Client: I have a minibinder design of 84 residues against a putative phage DNA packaging-like protein from Bacillota.

The target, possibly one domain of that protein: MSEQANTTAAAEVSSEYLSDIRLRVRSSVDKLDGEIKDLILAARADLVRGGVLPARAADEDDPLVKQAISTYVKAEFGLDNDDADKYRASFRSQKIALSMASEYIEPTEEV

The starting binder: MSAEELLDELEELAEKLEKTGNPKYKKLVKKMREYIEYNRELVAELREQAKNPEFSDDDIELIEILKVGYRRLIDFAKRALKSQ

Computed backbone of the complex, before any changes:
């Protein structure tokens, strides 16, 4: 019985989660859902690279993770986003906060 | 509480963690200080941009989003102090 979702979590995006984030970035064109899905996966990978456990980055019920993913997609989705820098800065802040909280990473026992 | 007040509290907690002398918090304290400095600059930039009323709702909302993270880290740091 496998409870490890590291690789699976990186590959899966539920249709409900995709729809919620599509709404958050104001896209009414579902032909671009492939791009939004790719951005969700990229945001999860970015969180993992920052130290967030893969299972936590993929937890679609976690409101802070969902907010971070939405912020990332808001920064990167679209052709003419004059506000991208502020969303990127906010995502970085949210990622760092997640990377310090014990429920998203290993306990703080390393050098 | 304002974003700035929450960041001030985080800085006090980082100092308390450092003063424990426990080497397992050395990396955490370094991360906390970098986060605090980054976020002071970010909040200041968002408040300056919010002076333009066309953007102020988004910038204010982003500050409120960031404050949720600050409160979570305050709680985490307090728990770490109790468990050291």
């Amino acid at each position: 019985m496998s409870e490890q979702a590291n690789t699976t979590a990186a590959a899966e995006v539920s249709s409900e989660y995709l729809s919620d984030i599509r709404l958050r970035v104001r896209s009414s064109v579902d032909k671009l859902d492939g791009e939004i899905k790719d951005l969700i996966l990229a945001a999860r990978a970015d969180l993992v690279r920052g130290g967030v456990l893969p299972a936590r980055a993929a937890d679609e019920d976690d409101p802070l993770v969902k907010q971070a993913i939405s912020t990332y997609v808001k920064a990167e989705f679209g052709l003419d986003n004059d506000d991208a820098d502020k969303y990127r800065a906010s995502f970085r802040s949210q990622k760092i906060a997640l990377s310090m909280a014990s429920e998203y990473i290993e306990p703080t026992e390393e050098v | 509480m304002s974003a700035e007040e929450l960041l001030d509290e985080l800085e006090e907690l980082a100092e308390k963690l450092e003063k424990t002398g426990n080497p397992k918090y050395k990396k955490l304290v370094k991360k906390m200080r970098e986060y605090i400095e980054y976020n002071r600059e970010l909040v200041a930039e968002l408040r300056e941009q919010a002076k333009n009323p066309e953007f102020s709702d988004d910038d204010i909302e982003l500050i409120e989003i960031l404050k949720v993270g600050y409160r979570r880290l305050i709680d985490f740091a307090k728990r770490a102090l109790k468990s050291q």

How does it sit?

Consultant: Its second and third helices lie against a largely helical face of the target. On the second, Leu28, Lys31 and Tyr35 gather around target Met100, while Tyr38 and Asn39 hydrogen-bond to the target's Ala89 backbone and Ser93, respectively. On the third, Asp59 forms a salt bridge with target Lys86, and Leu73 also meets Met100. All structures and binding effects we discuss are computed predictions, not measurements.

Client: What happens with Lys31 to Met plus Asn39 to Gln?

Consultant: Predicted affinity is much lower, and the mutant cannot be placed reliably on the target. Lys31 originally leans on target Met100, and Asn39 hydrogen-bonds to target Ser93. Methionine removes a charge and glutamine lengthens a polar side chain; either could be responsible.

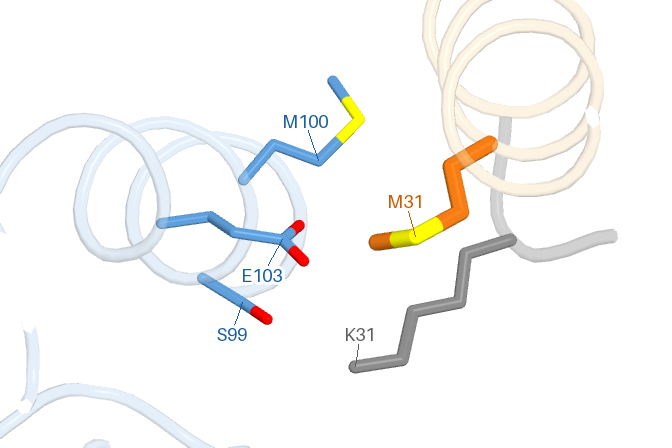
Lys31 to Met near target Ser99, Met100 and Glu103, with the old side chain gray, the new one orange and target residues blue. Only one of the repeated predictions is pictured each time, with dashes for its possible hydrogen bonds; the description keeps to bonds found in a majority of the models.

Client: And Leu73 to Glu with Phe76 to Thr, on the third helix?

Consultant: This pair also has far lower predicted affinity, with no dependable docking. Leu73 rests against target Met100, which Phe76 only grazes. A charge beside that greasy side chain is plausibly costly, though the two mutations aren't separated.

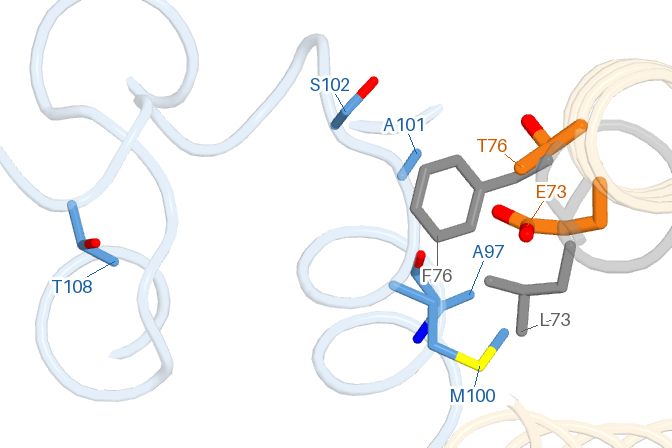
Leu73 to Glu and Phe76 to Thr near target Ala97, Met100 and Ala101.

Client: What about Leu42 to Phe?

Consultant: Predicted affinity drops sharply, leaving no trustworthy binding arrangement. Leu42, on the second helix, sits against target Ala89. An alanine lets a neighbouring helix come close, so there may be too little room for an aromatic ring.

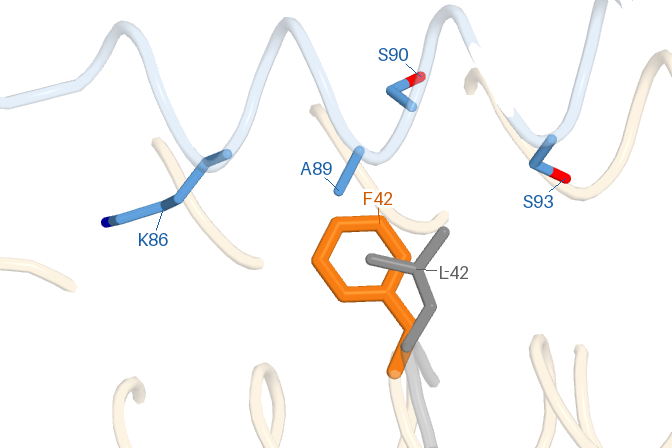
Leu42 to Phe beside target Ala89, Ser90 and Ser93.

Client: How does Phe76 to Met do?

Consultant: Its predicted affinity is higher, making it the best design so far. Where phenylalanine only brushes target Met100, Ala101 and Ser102, methionine settles against Ala101, perhaps because it is more flexible. Elsewhere, binder Gln49 gains a hydrogen bond to target Lys86, and binder Asp58 is no longer close to the like-charged target Asp83.

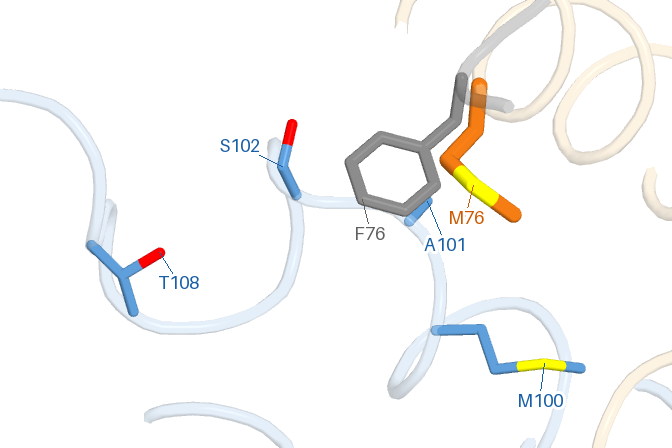
Phe76 to Met near target Met100, Ala101 and Ser102.

Client: Keeping Met76, what about Lys31 to Arg with Val68 to Asn?

Consultant: Predicted affinity is higher again, so both carry forward. Arg31 keeps the contact with target Met100 and adds a hydrogen bond to Ser99 and a salt bridge to Glu103. On the third helix, position 68 trades valine's contact with target Leu64 for a hydrogen bond to target Gln67. Either could explain the gain, which comes despite binder Arg72 now lying near target Arg56.

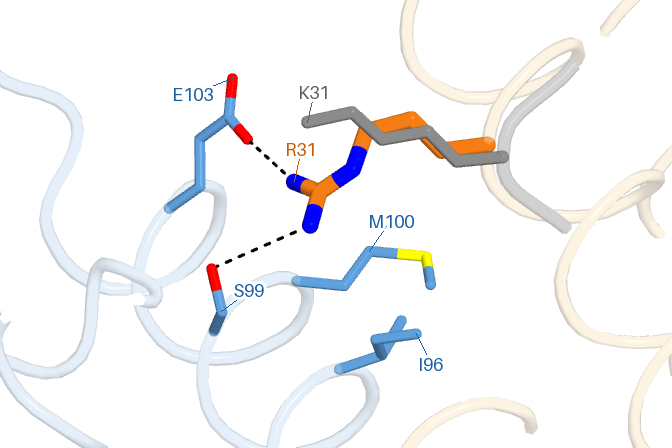
Lys31 to Arg beside target Ser99, Met100 and Glu103.

Client: On that design, what does Leu42 to Gly do?

Consultant: It leaves predicted affinity much lower and the binder's placement uncertain. Glycine has no side chain to meet target Ala89 and tends to destabilize helices. Taken with phenylalanine, this suggests the position needs a side chain of moderate size.

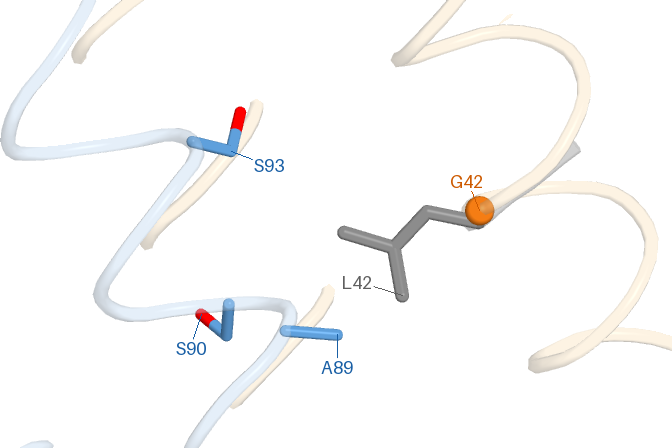
Leu42 to Gly near target Ala89, Ser90 and Ser93.

Client: Suppose Leu28 goes to Phe and Tyr35 to Asp?

Consultant: Predicted affinity is about the same, and neither is kept. The binder shifts, with Phe28 meeting target Ile96 and Met100 in place of leucine's Met100 and Tyr104. Asp35 loses tyrosine's reach to target Ala97 and Met100, but still touches Ile96 and hydrogen-bonds to Ser93. Binder Arg31 loses its salt bridge while binder Ile65 picks up target Tyr87, so gains and losses may cancel.

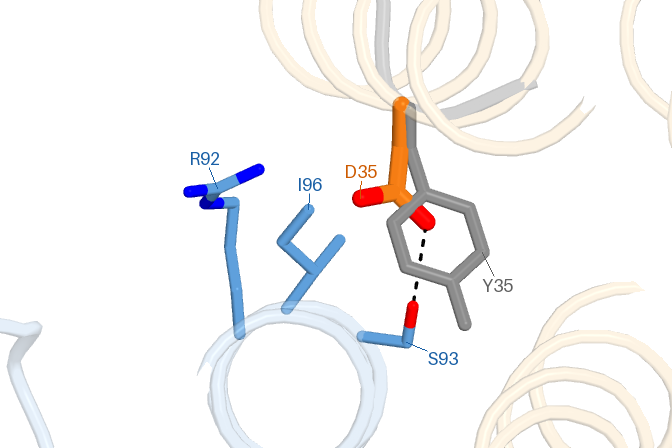
Tyr35 to Asp near target Arg92, Ser93 and Ile96, with the old binder superimposed on the new pose.

Client: What about Tyr35 to Phe together with Asn39 to Lys?

Consultant: Here predicted affinity is far lower, and no convincing complex emerges. Phenylalanine retains the ring that covers target Ile96 and Ala97, whereas lysine replaces a short hydrogen-bond partner of target Ser93 with a long, charged one. Since position 35 accepts aspartate in the previous mutant, I suspect Lys39, without proof.

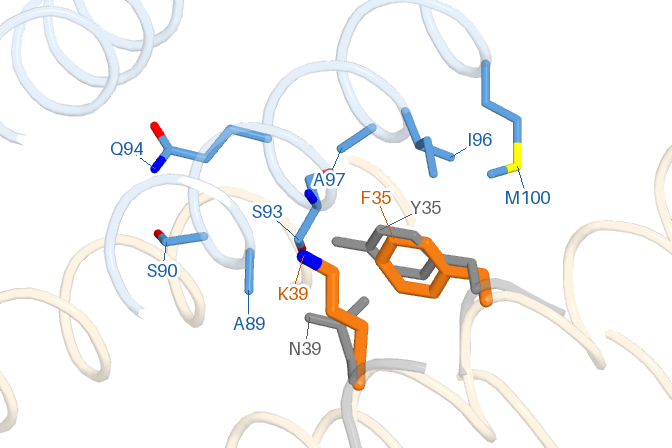
Tyr35 to Phe and Asn39 to Lys around target Ser93, Ile96 and Ala97, with the mutant overlaid on the earlier pose.

Client: And Arg79 to Phe?

Consultant: There is no real change in predicted affinity, so Arg79 stays. In this design, neither side chain at that spot on the third helix keeps a lasting contact with the target, which probably explains the indifference.

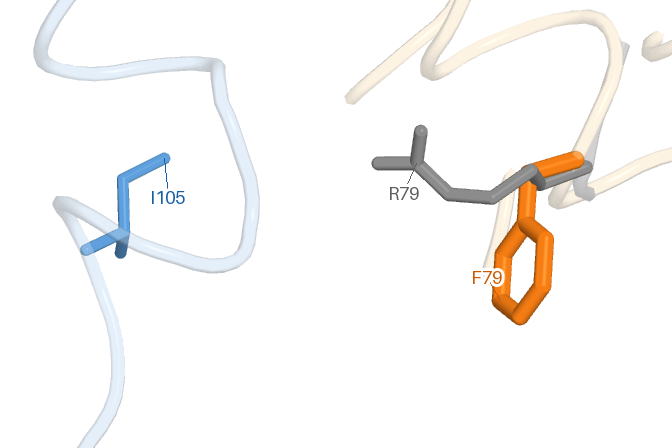
Arg79 to Phe, shown with target Ile105.

Client: What does Asp59 to Thr do?

Consultant: Predicted affinity falls a long way, and the binder adopts a different pose. Aspartate lies against target Lys86 and pairs with its charge; the neutral threonine ends up just skimming target Gln67. That salt bridge seems to help hold the binder in register.

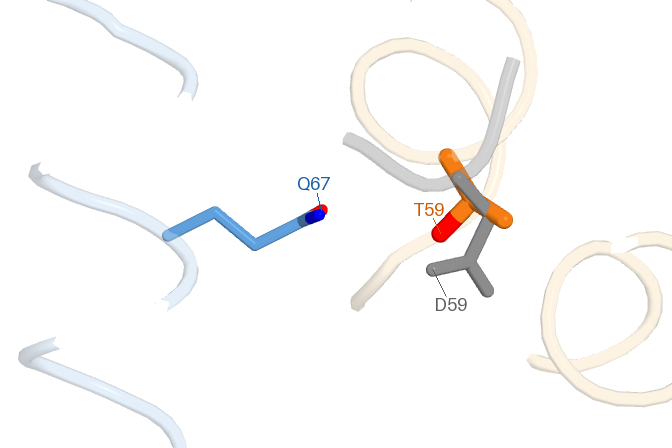
Asp59 to Thr with target Gln67, the old binder superimposed on the new pose.

Client: How about Arg31 to Glu with Asp58 to Leu?

Consultant: The mutant's predicted affinity is much lower, and its position on the target is unresolved. Glu31 would put a negative charge where arginine pairs with target Glu103. Leu58 cannot make aspartate's salt bridge to target Arg26 or its hydrogen bond to Tyr87. Either change could do the damage.

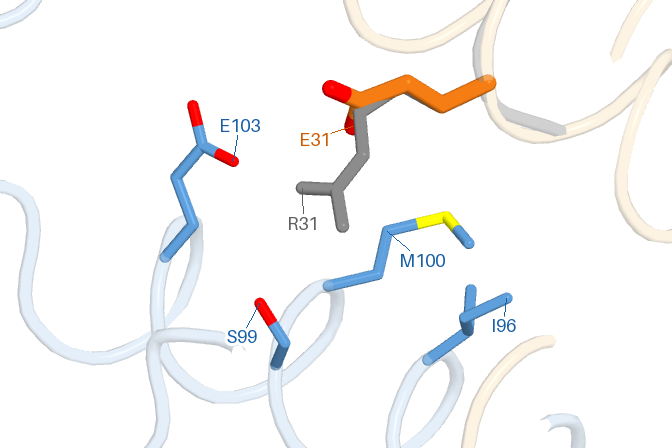
Arg31 to Glu near target Ser99, Met100 and Glu103, with the mutant overlaid on the earlier pose.

Client: And Tyr38 to Trp?

Consultant: Predicted affinity holds roughly level, and tyrosine stays. Tryptophan still lies over target Arg92 and Ser93 but loses Ala89, including the backbone hydrogen bond. Binder Tyr35 gains hydrogen bonding to Ser93 while binder Arg31 loses its bond to target Ser99, apparently an even trade.

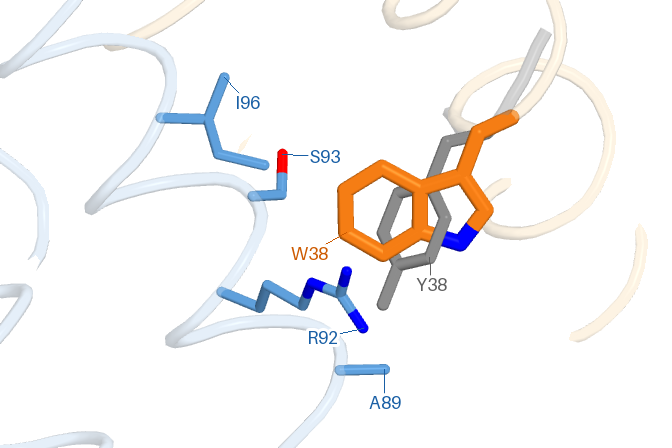
Tyr38 to Trp beside target Ala89, Arg92 and Ser93.

Client: What about Asp59 to Glu?

Consultant: It makes little difference to predicted affinity and isn't adopted. Glutamate preserves both the close contact and the salt bridge with target Lys86. Set against threonine, this suggests that charge matters more here than exact length.

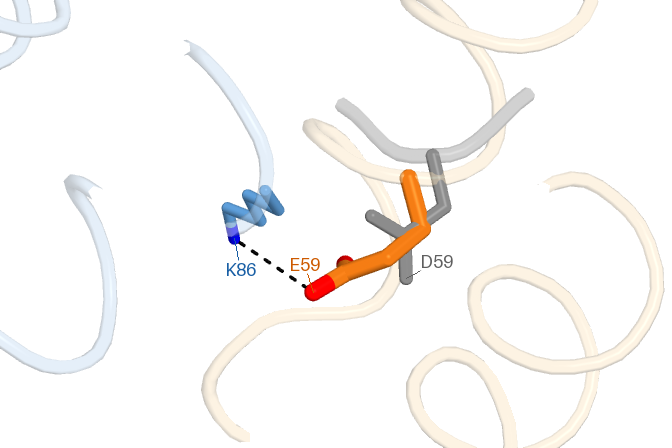
Asp59 to Glu beside target Lys86.

Client: And Asp58 to Met with Asn68 to Tyr?

Consultant: Together they give far lower predicted affinity. Met58 nestles against target Asp83, Lys86 and Tyr87, but gives up the salt bridge to Arg26 and the hydrogen bond to Tyr87. Tyr68 loses the bond to target Gln67 and scarcely reaches Leu64. Nonpolar contact seems a poor substitute for these polar links, though I can't apportion the loss.

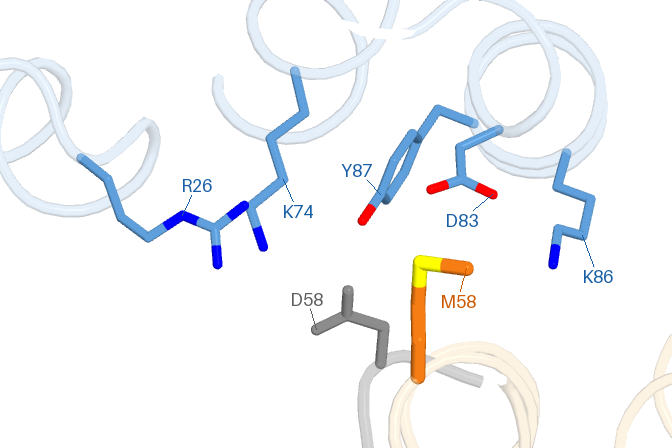
Asp58 to Met among target Arg26, Asp83, Lys86 and Tyr87.

Client: What happens with Arg72 to Met?

Consultant: Predicted affinity is higher, and this becomes the best design so far. Arginine, on the third helix, touches target Leu64 but sits near the positive Arg56. Methionine removes that repulsion and fits against target Leu64, Ala97, Leu98 and Ala101, a hydrophobic patch that likely suits it better. Binder Arg31 loses its salt bridge to target Glu103 but gains a hydrogen bond to the Ser99 backbone.

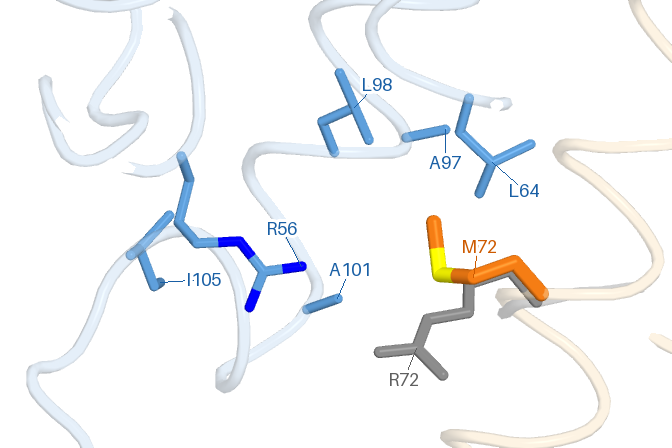
Arg72 to Met among target Arg56, Leu64, Ala97, Leu98 and Ala101.

Client: With Met72 in place, what about Leu42 to Ile?

Consultant: Predicted affinity is essentially unchanged, so leucine remains. Isoleucine meets target Ala89 as leucine does. Unlike glycine or phenylalanine, it matches leucine's volume, supporting the idea that size governs this spot.

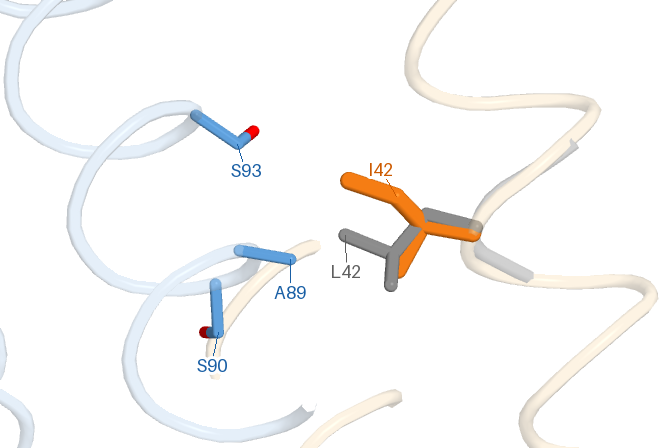
Leu42 to Ile beside target Ala89, Ser90 and Ser93.

Client: And Arg31 to Met with Asn39 to Gln?

Consultant: Much lower predicted affinity results, with no credible placement, just as when these residues enter the starting design. Methionine cannot reproduce arginine's hydrogen bonds to target Ser99, and glutamine may be too long for asparagine's fit with target Ser93. Their separate effects remain unknown.

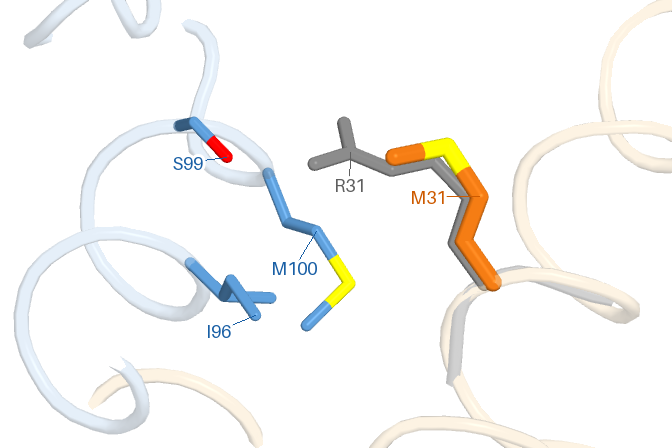
Arg31 to Met near target Ile96, Ser99 and Met100, with the mutant overlaid on the earlier pose.

Client: What does Phe55 to Asn do?

Consultant: Predicted affinity stays about where it is, and the mutation isn't kept. Phe55, on the third helix, only skirts target Asp83 and Lys86, and asparagine only skirts Lys86. Binder Gln49 loses its hydrogen bond to Lys86, apparently at little cost.

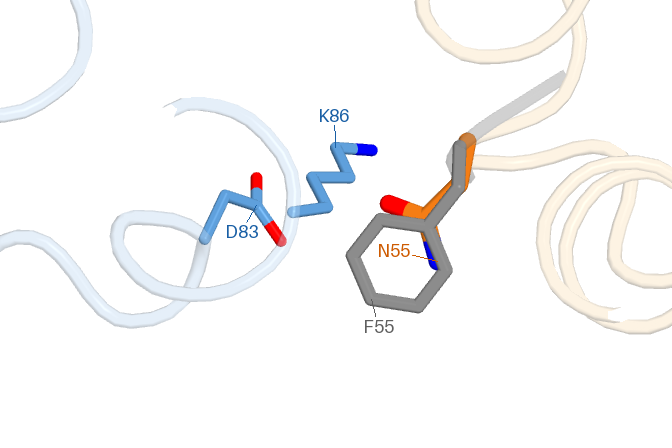
Phe55 to Asn near target Asp83 and Lys86.

Client: Which design comes out best overall?

Consultant: The one combining Lys31 to Arg, Val68 to Asn, Arg72 to Met and Phe76 to Met. Its predicted affinity is far higher than the starting design's, and its interface is modelled with confidence.

Its sequence: MSAEELLDELEELAEKLEKTGNPKYKKLVKRMREYIEYNRELVAELREQAKNPEFSDDDIELIEILKNGYRMLIDMAKRALKSQ

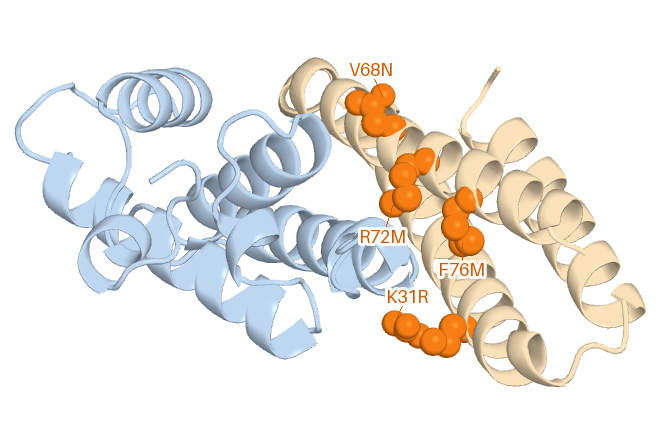
The final complex, with the target pale blue, the binder pale orange and side chains that differ from the start as orange spheres.

Client: So what does this target want from a binder?

Consultant: The predictions favor hydrophobic cover for the target patch of Leu64, Ala97, Leu98, Met100 and Ala101, supplied by binder Leu28, Tyr35, Met72 and Leu73. Methionine is also preferred to phenylalanine at binder position 76. Opposite target Ala89, position 42 wants leucine or isoleucine, and position 38 accepts tyrosine or tryptophan. Position 59 needs an acidic side chain for target Lys86.

They also favor keeping the binder's polar links: Arg31 to Ser99, Asn39 to Ser93, Asp58 to Tyr87 and Asn68 to Gln67, though evidence for these comes only from paired mutations. Avoid glycine or phenylalanine at binder position 42, losing the charge at 59, a positive charge at 72 near target Arg56 and, more tentatively, an acid at 73 or longer side chains at 39.